Side-chain swaps in a minibinder against bovine Pin1

A lysine backed by a pair of arginines gives this site on Pin1 (peptidyl-prolyl cis-trans isomerase NIMA-interacting 1, from Bos taurus) its positively charged character. The enzyme uses this basic cluster to recognize the phosphate of phosphoserine-proline and phosphothreonine-proline motifs. All structures and changes in binding described here come from computation, and none from measurement.

Target sequence: MADEEKLPPGWEKRMSRSSGRVYYFNHITNASQWERPSGNSSGSGKNGQGEPTRVRCSHLLVKHSQSRRPSSWRQEKITRTKEEALELINGYIQKIKSGEEDFESLASQFSDCSSAKARGDLGAFSRGQMQKPFEDASFALRTGEMSGPVFTDSGIHIILRTE

Starting minibinder, 71 residues: QERFMEIFRRERKEAKSPENFYGGFLAELGGDIREIFRKLGLEMPKDPKEYIELILKHEKEWDELFKELNQ

Structure prediction before any mutation:
Amino acid sequence: MADEEKLPPGWEKRMSRSSGRVYYFNHITNASQWERPSGNSSGSGKNGQGEPTRVRCSHLLVKHSQSRRPSSWRQEKITRTKEEALELINGYIQKIKSGEEDFESLASQFSDCSSAKARGDLGAFSRGQMQKPFEDASFALRTGEMSGPVFTDSGIHIILRTE
Amino acid sequence: QERFMEIFRRERKEAKSPENFYGGFLAELGGDIREIFRKLGLEMPKDPKEYIELILKHEKEWDELFKELNQ
């Protein structure tokens, strides 16, 4: 248990069914990656008690027909299904991870949030301010980290912690 | 195009708390909201209840500015 015992909060080791490779999954942010998530350099802020009091995040929101308000600056009536929204989100994640596109470019073009006009930036916030799944994912990310698909009543988000 | 105050009143009615309203509203309209606060010369409050009160105090301006941003 030497060097694998100290995964950051939410991370767990898993096995890919298709390749048999070990990978890492975060059940709070829904992020996955092949690389072991690098530890914190020193046990500070690892278990929620030492977490920052405020974070700054950007996001890309894809709404769907079951969103609480299925309308946005992009489209007066959003008719795509939740499954289709998730496919779009997964496609954006792939493009960002491959370097084909950057987060801010995709958020500006395709986010159903009006923060698209600010390249996805939502500014800083504390716990108690955002929808709970969004909050939990945001505070579980380290600066510079990106979430996997995060589901709220607004739709499906990709969250990037910028501060 | 739906007016800002129509969206605001509907979302507030459906929200479970001022915090839930704040988070959902910001997650969907946060860019417009921040810009309108800036145009009005107001700082965006951290307290969800104060946020709601400021919007209600300026209803006409919110509808006008939202329309401008979204034409």
């Amino acid at each position: 248990m030497a060097d694998e015992e100290k995964l950051p909060p939410g991370w767990e080791k898993r096995m890919s069914r298709s390749s048999g490779r070990v990978y890492y999954f975060n059940h709070i942010t829904n992020a996955s990656q092949w690389e072991r998530p690098s530890g914190n350099s020193s046990g500070s802020g690892k278990n929620g008690q030492g977490e920052p009091t405020r974070v700054r995040c950007s996001h890309l929101l894809v709404k769907h027909s079951q969103s609480r308000r299925p309308s946005s600056w992009r489209q007066e009536k959003i008719t795509r299904t939740k499954e289709e929204a998730l496919e779009l989100i997964n496609g954006y994640i792939q493009k960002i991870k491959s370097g084909e596109e950057d987060f801010e470019s995709l958020a500006s073009q395709f986010s159903d949030c009006s923060s698209a006009k600010a390249r996805g930036d939502l500014g800083a916030f504390s716990r108690g301010q955002m929808q709970k799944p969004f909050e939990d994912a945001s505070f579980a990310l380290r600066t510079g980290e990106m979430s996997g698909p995060v589901f709220t009543d607004s739709g499906i988000h990709i969250i990037l912690r910028t501060e | 195009q739906e007016r800002f105050m129509e969206i605001f009143r509907r979302e507030r009615k459906e929200a479970k708390s001022p915090e839930n309203f704040y988070g959902g509203f910001l997650a969907e309209l946060g860019g417009d909201i921040r810009e309108i606060f800036r145009k009005l010369g107001l700082e965006m409050p951290k307290d969800p209840k104060e946020y709601i009160e400021l919007i209600l105090k300026h209803e006409k301006e919110w509808d006008e500015l939202f329309k401008e941003l979204n034409q």

In the starting model, helix 2 of the binder lies across the site. Its E28 forms salt bridges with the target's basic cluster of K63, R68 and R69, while the backbone at E28, L29, G31 and D32 hydrogen-bonds to target S114. Earlier in the same helix, Y22 and L26 rest against target Q129 and M130, respectively. Helix 1 runs past target R68 and R69, and the end of helix 3 reaches target K117. Each step makes one swap in the best design so far and is judged against that design.

Step 1. N70E, near the end of helix 3, underperforms the starting design in silico. The asparagine hydrogen-bonds to target K117. A glutamate could in principle pair with that lysine, but the variant cannot be placed reliably on the target, so its contacts offer no explanation. N70 stays.

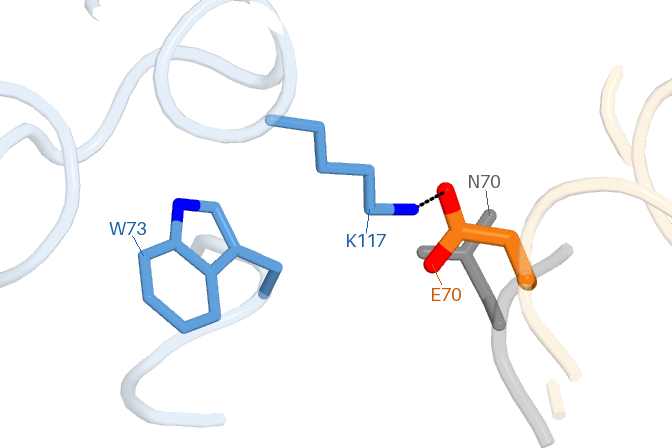
The N70E swap beside target W73 and K117, with the old side chain in gray, the new one in orange and target residues in blue. The close-ups each come from a single predicted structure, whose polar contacts are dashed; some don't hold up in repeat predictions, and the text doesn't count them.

Step 2. L29Y, in helix 2, also underperforms the starting design in silico. L29 bonds to target S114 through its backbone, which a tyrosine could equally supply. The bulkier ring may be hard to accommodate in this sequence, although the modelled complex is too uncertain to show how. The leucine is retained.

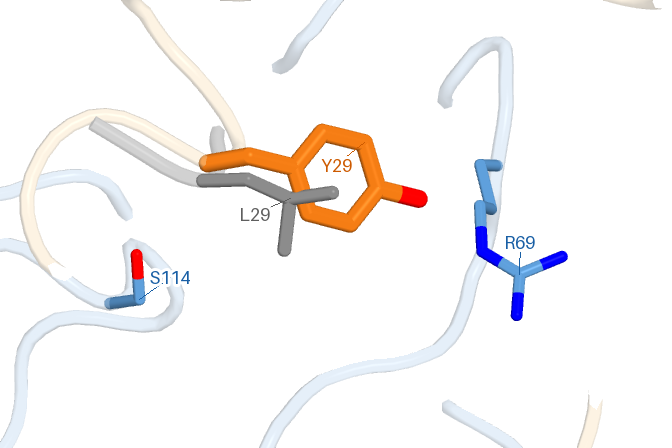
L29Y shown with target R69 and S114.

Step 3. With G24E in helix 2, the variant underperforms in silico. The glycine makes only glancing contact with target R68, Q131 and S154, and no dependable arrangement emerges for the glutamate. One reading is that the helix passes too near the target here to admit a long, charged side chain. The swap is dropped.

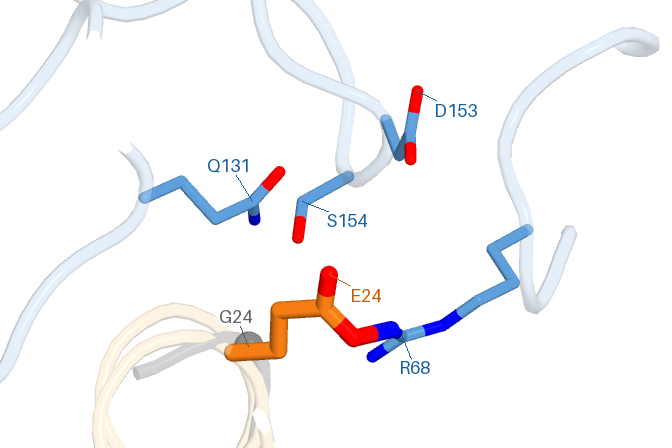
G24E among target R68, Q131, D153 and S154.

Step 4. Y22V, in helix 2, outperforms the starting design in silico by a wide margin. The tyrosine lies against target Q129, whereas the valine only grazes it, so the predicted gain comes with less contact at this position. Removing the large ring may let the helix settle more comfortably beside that target loop. V22 is carried forward.

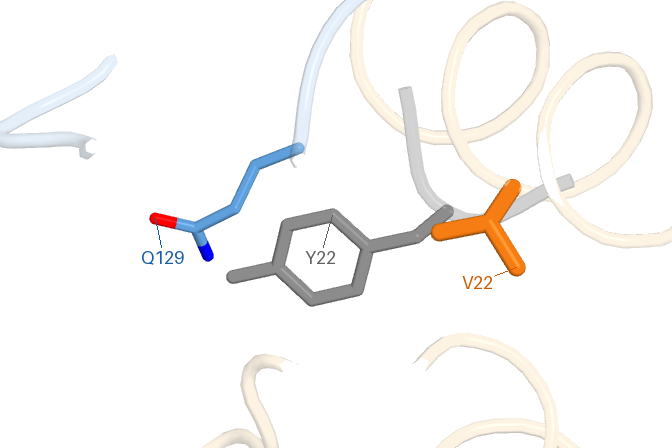
Y22V next to target Q129.

Step 5. W62F, in helix 3, performs about level in silico with the best design so far. Neither aromatic residue keeps up any contact with the target, which is consistent with the outcome. Elsewhere, a salt bridge between binder R34 and target D121 disappears at no evident cost. W62 stays.

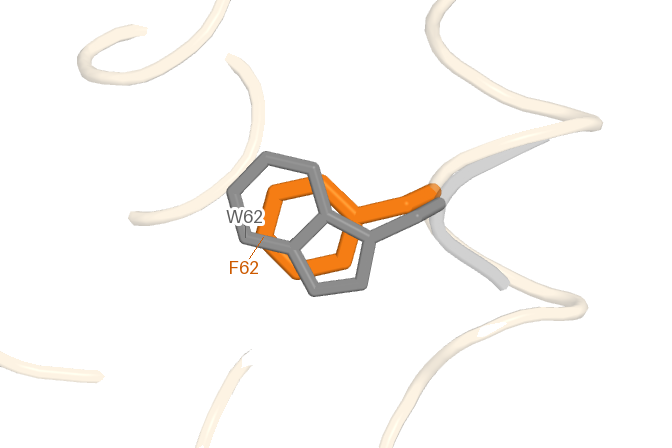
W62F, with no target residue near enough to be drawn.

Step 6. L29Y, now made alongside V22, roughly matches the best design so far in silico. The tyrosine preserves the backbone bond to target S114 and adds a hydrogen bond to target R69. Binder E2 gains a salt bridge to R69, and binder G23 a backbone bond to target Q129. In exchange, binder I7 and E11 no longer lean on R69, and binder N20 loses its backbone bond to target R68. These changes may cancel out, and the contrast with step 2 suggests that the cost of a swap depends on the surrounding sequence. L29 is kept.

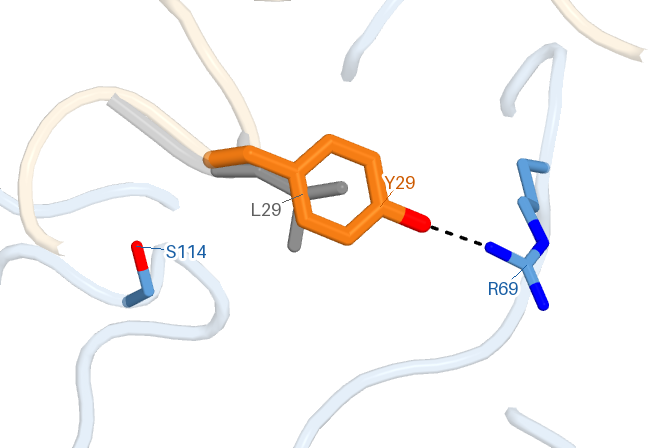
L29Y with target R69 and S114 alongside.

Step 7. G23N, in helix 2, underperforms heavily in silico. The glycine skims target Q129, M130 and Q131, and the asparagine variant yields no trustworthy placement. As at position 24, the lack of a side chain may be what allows the helix to approach this loop. G23 remains.

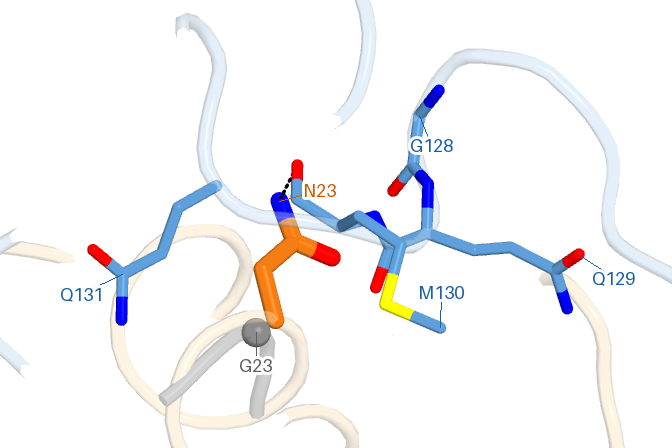
G23N beside target G128, Q129, M130 and Q131.

Step 8. The helix 2 swap F21W probably underperforms in silico. Either ring makes only marginal contact with target R68. Elsewhere, the backbone of binder P45 gains a hydrogen bond to target Q129, but binder I7 and E11 lose their packing against target R69, and binder N20 its backbone bond to R68. The larger ring may disturb its neighbours without adding contact of its own, although the same losses carry no net penalty in step 6. F21 stays.

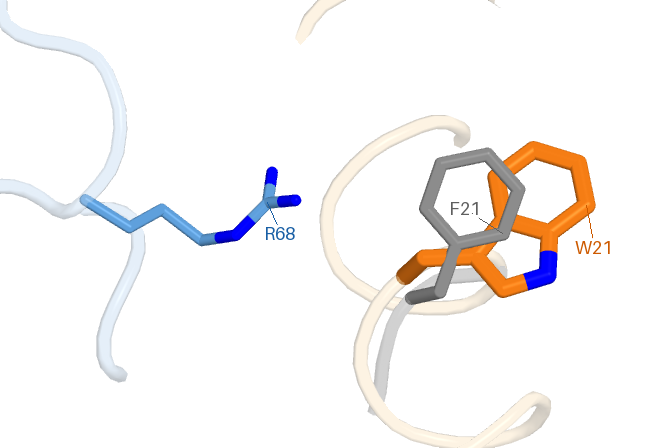
F21W near target R68.

Step 9. G31A, in helix 2, underperforms the best design so far in silico. The alanine keeps the backbone bond to target S114 and also presses against S114 and S115. Binder E11 gains packing on target R68, and binder G23 and R34 gain hydrogen bonds to the target backbone at Q129 and D121, respectively. Binder R10 is no longer close to the like charge of target R69. However, E11 loses its packing on R69, and binder E28 its salt bridge to R68. Even a methyl group may therefore shift the helix enough to loosen E28 in the basic cluster, outweighing the added contacts. The glycine is retained.

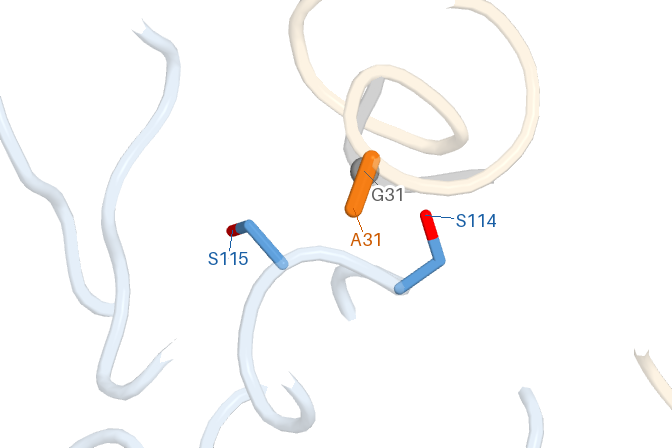
G31A with target S114 and S115.

Step 10. In silico, D32E in helix 2 underperforms by a large margin. The aspartate sits against target S114, bonds to it through the backbone and forms a salt bridge with target K117. Glutamate has the same charge and one more methylene, yet its variant has no well-defined position on the target. This suggests that reach and shape matter here beyond charge alone. D32 stays.

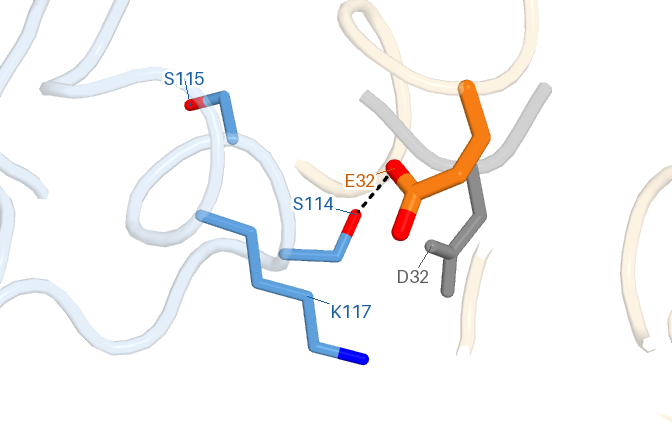
D32E beside target S114, S115 and K117.

Step 11. K46T, in the loop between helices 2 and 3, slightly outperforms the best design so far in silico. The lysine brushes target S126 and Q129, and the threonine is in similarly faint contact with target R54 and Q129. Because K46 lies near R54 in the starting model, removing its positive charge may ease a mild repulsion. T46 is carried forward with V22.

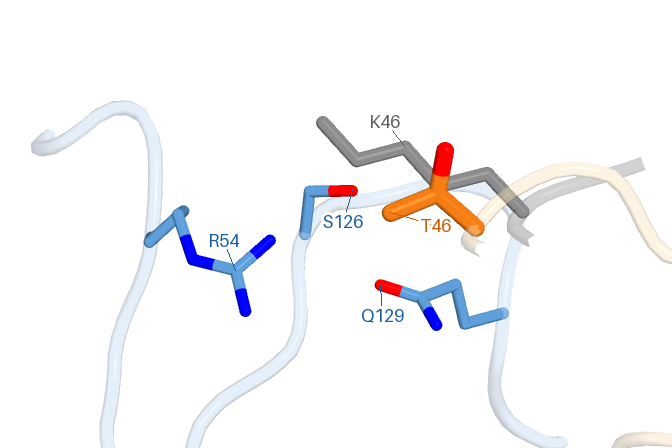
K46T shown with target R54, S126 and Q129.

Step 12. D47S, at the next loop position, outperforms the best design so far by a long way in silico. The aspartate has no lasting contact with the target, and the serine only just reaches target Q129. Elsewhere, binder R34 comes to rest against target G123. These small differences do not account for so large a predicted gain, which may instead reflect a change in the loop's shape or charge. S47 joins V22 and T46.

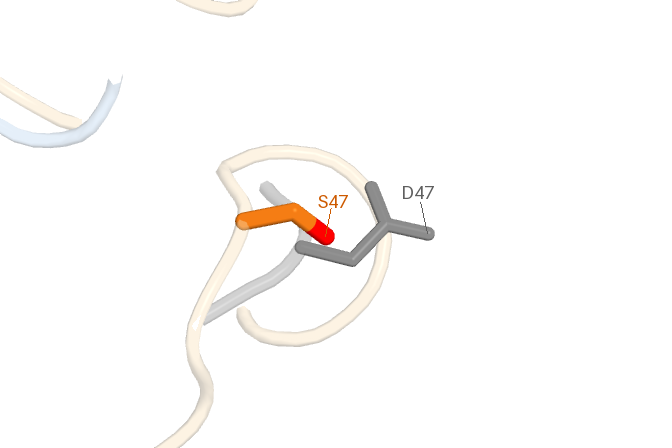
D47S, with no target residue close enough to appear.

Step 13. R34Q, in helix 2, leaves performance in silico essentially unchanged. The arginine forms a salt bridge with target D121 and lies against L122 and G123, but it also sits near the positive charge of target R56. The glutamine hydrogen-bonds to the D121 backbone and still meets L122, while binder N20 gains a backbone bond to target R68. Relief from repulsion plausibly offsets the lost salt bridge and packing. R34 is kept.

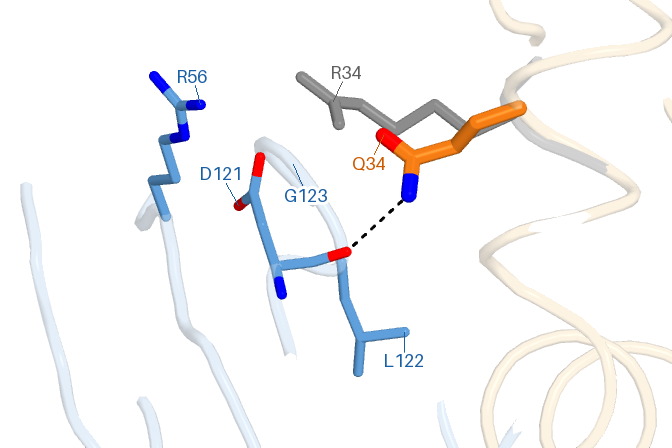
R34Q among target R56, D121, L122 and G123.

Step 14. With F25W in helix 2, the variant is on a par in silico with the best design so far. Both rings have little contact with target R68, so the extra aromatic surface appears to go unused. New packing between binder P48 and target Q129 brings no clear benefit. F25 stays.

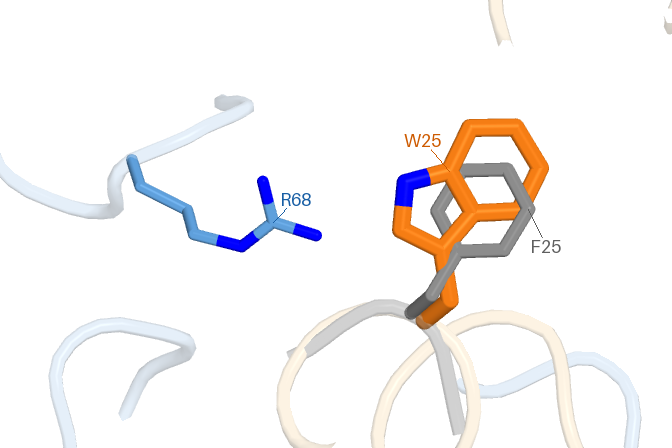
F25W next to target R68.

The best design overall is that of step 12, which carries Y22V, K46T and D47S and far outperforms the starting design in silico. Its interface is predicted with confidence.

Final sequence: QERFMEIFRRERKEAKSPENFVGGFLAELGGDIREIFRKLGLEMPTSPKEYIELILKHEKEWDELFKELNQ

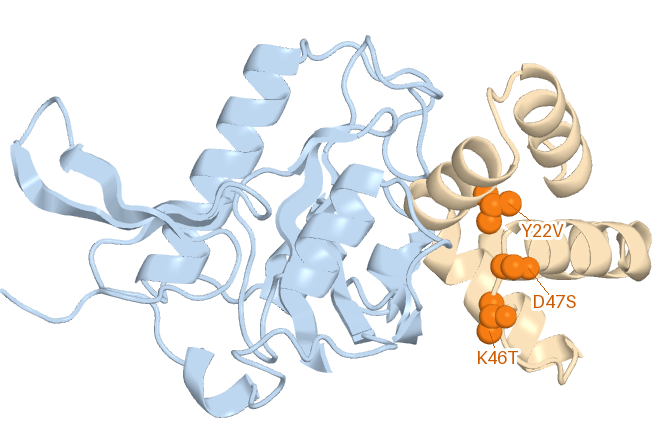
The whole final complex, with the target in pale blue, the binder in pale orange and side chains that differ from the start as orange spheres.

The predictions favor a binder whose helix 2 carries most of the interface. At its centre, E28 pairs with target K63, R68 and R69, much as a phosphate would, and hydrogen-bonds to target S154. Binder L26 supplies a hydrophobic surface for target M130, and E11 on helix 1 adds a salt bridge to R68. These positions are not varied, so their importance is inferred from modelled contacts alone. Backbone bonds hold the helix against target H59 and S114, while target K117 is better served by aspartate at binder position 32 and asparagine at 70 than by glutamate at either.

Around this core, the predictions favor small residues on the binder: glycine at 23, 24 and 31, valine over tyrosine at 22, and uncharged threonine and serine at loop positions 46 and 47. Glutamine at 34 and phenylalanine at 62 are tolerated without benefit. Larger aromatic residues at 21, 25 and 29 are neutral at best. The changes most to be avoided, for predicted binding, are adding side chains where the helix 2 glycines face the target and lengthening the aspartate at 32.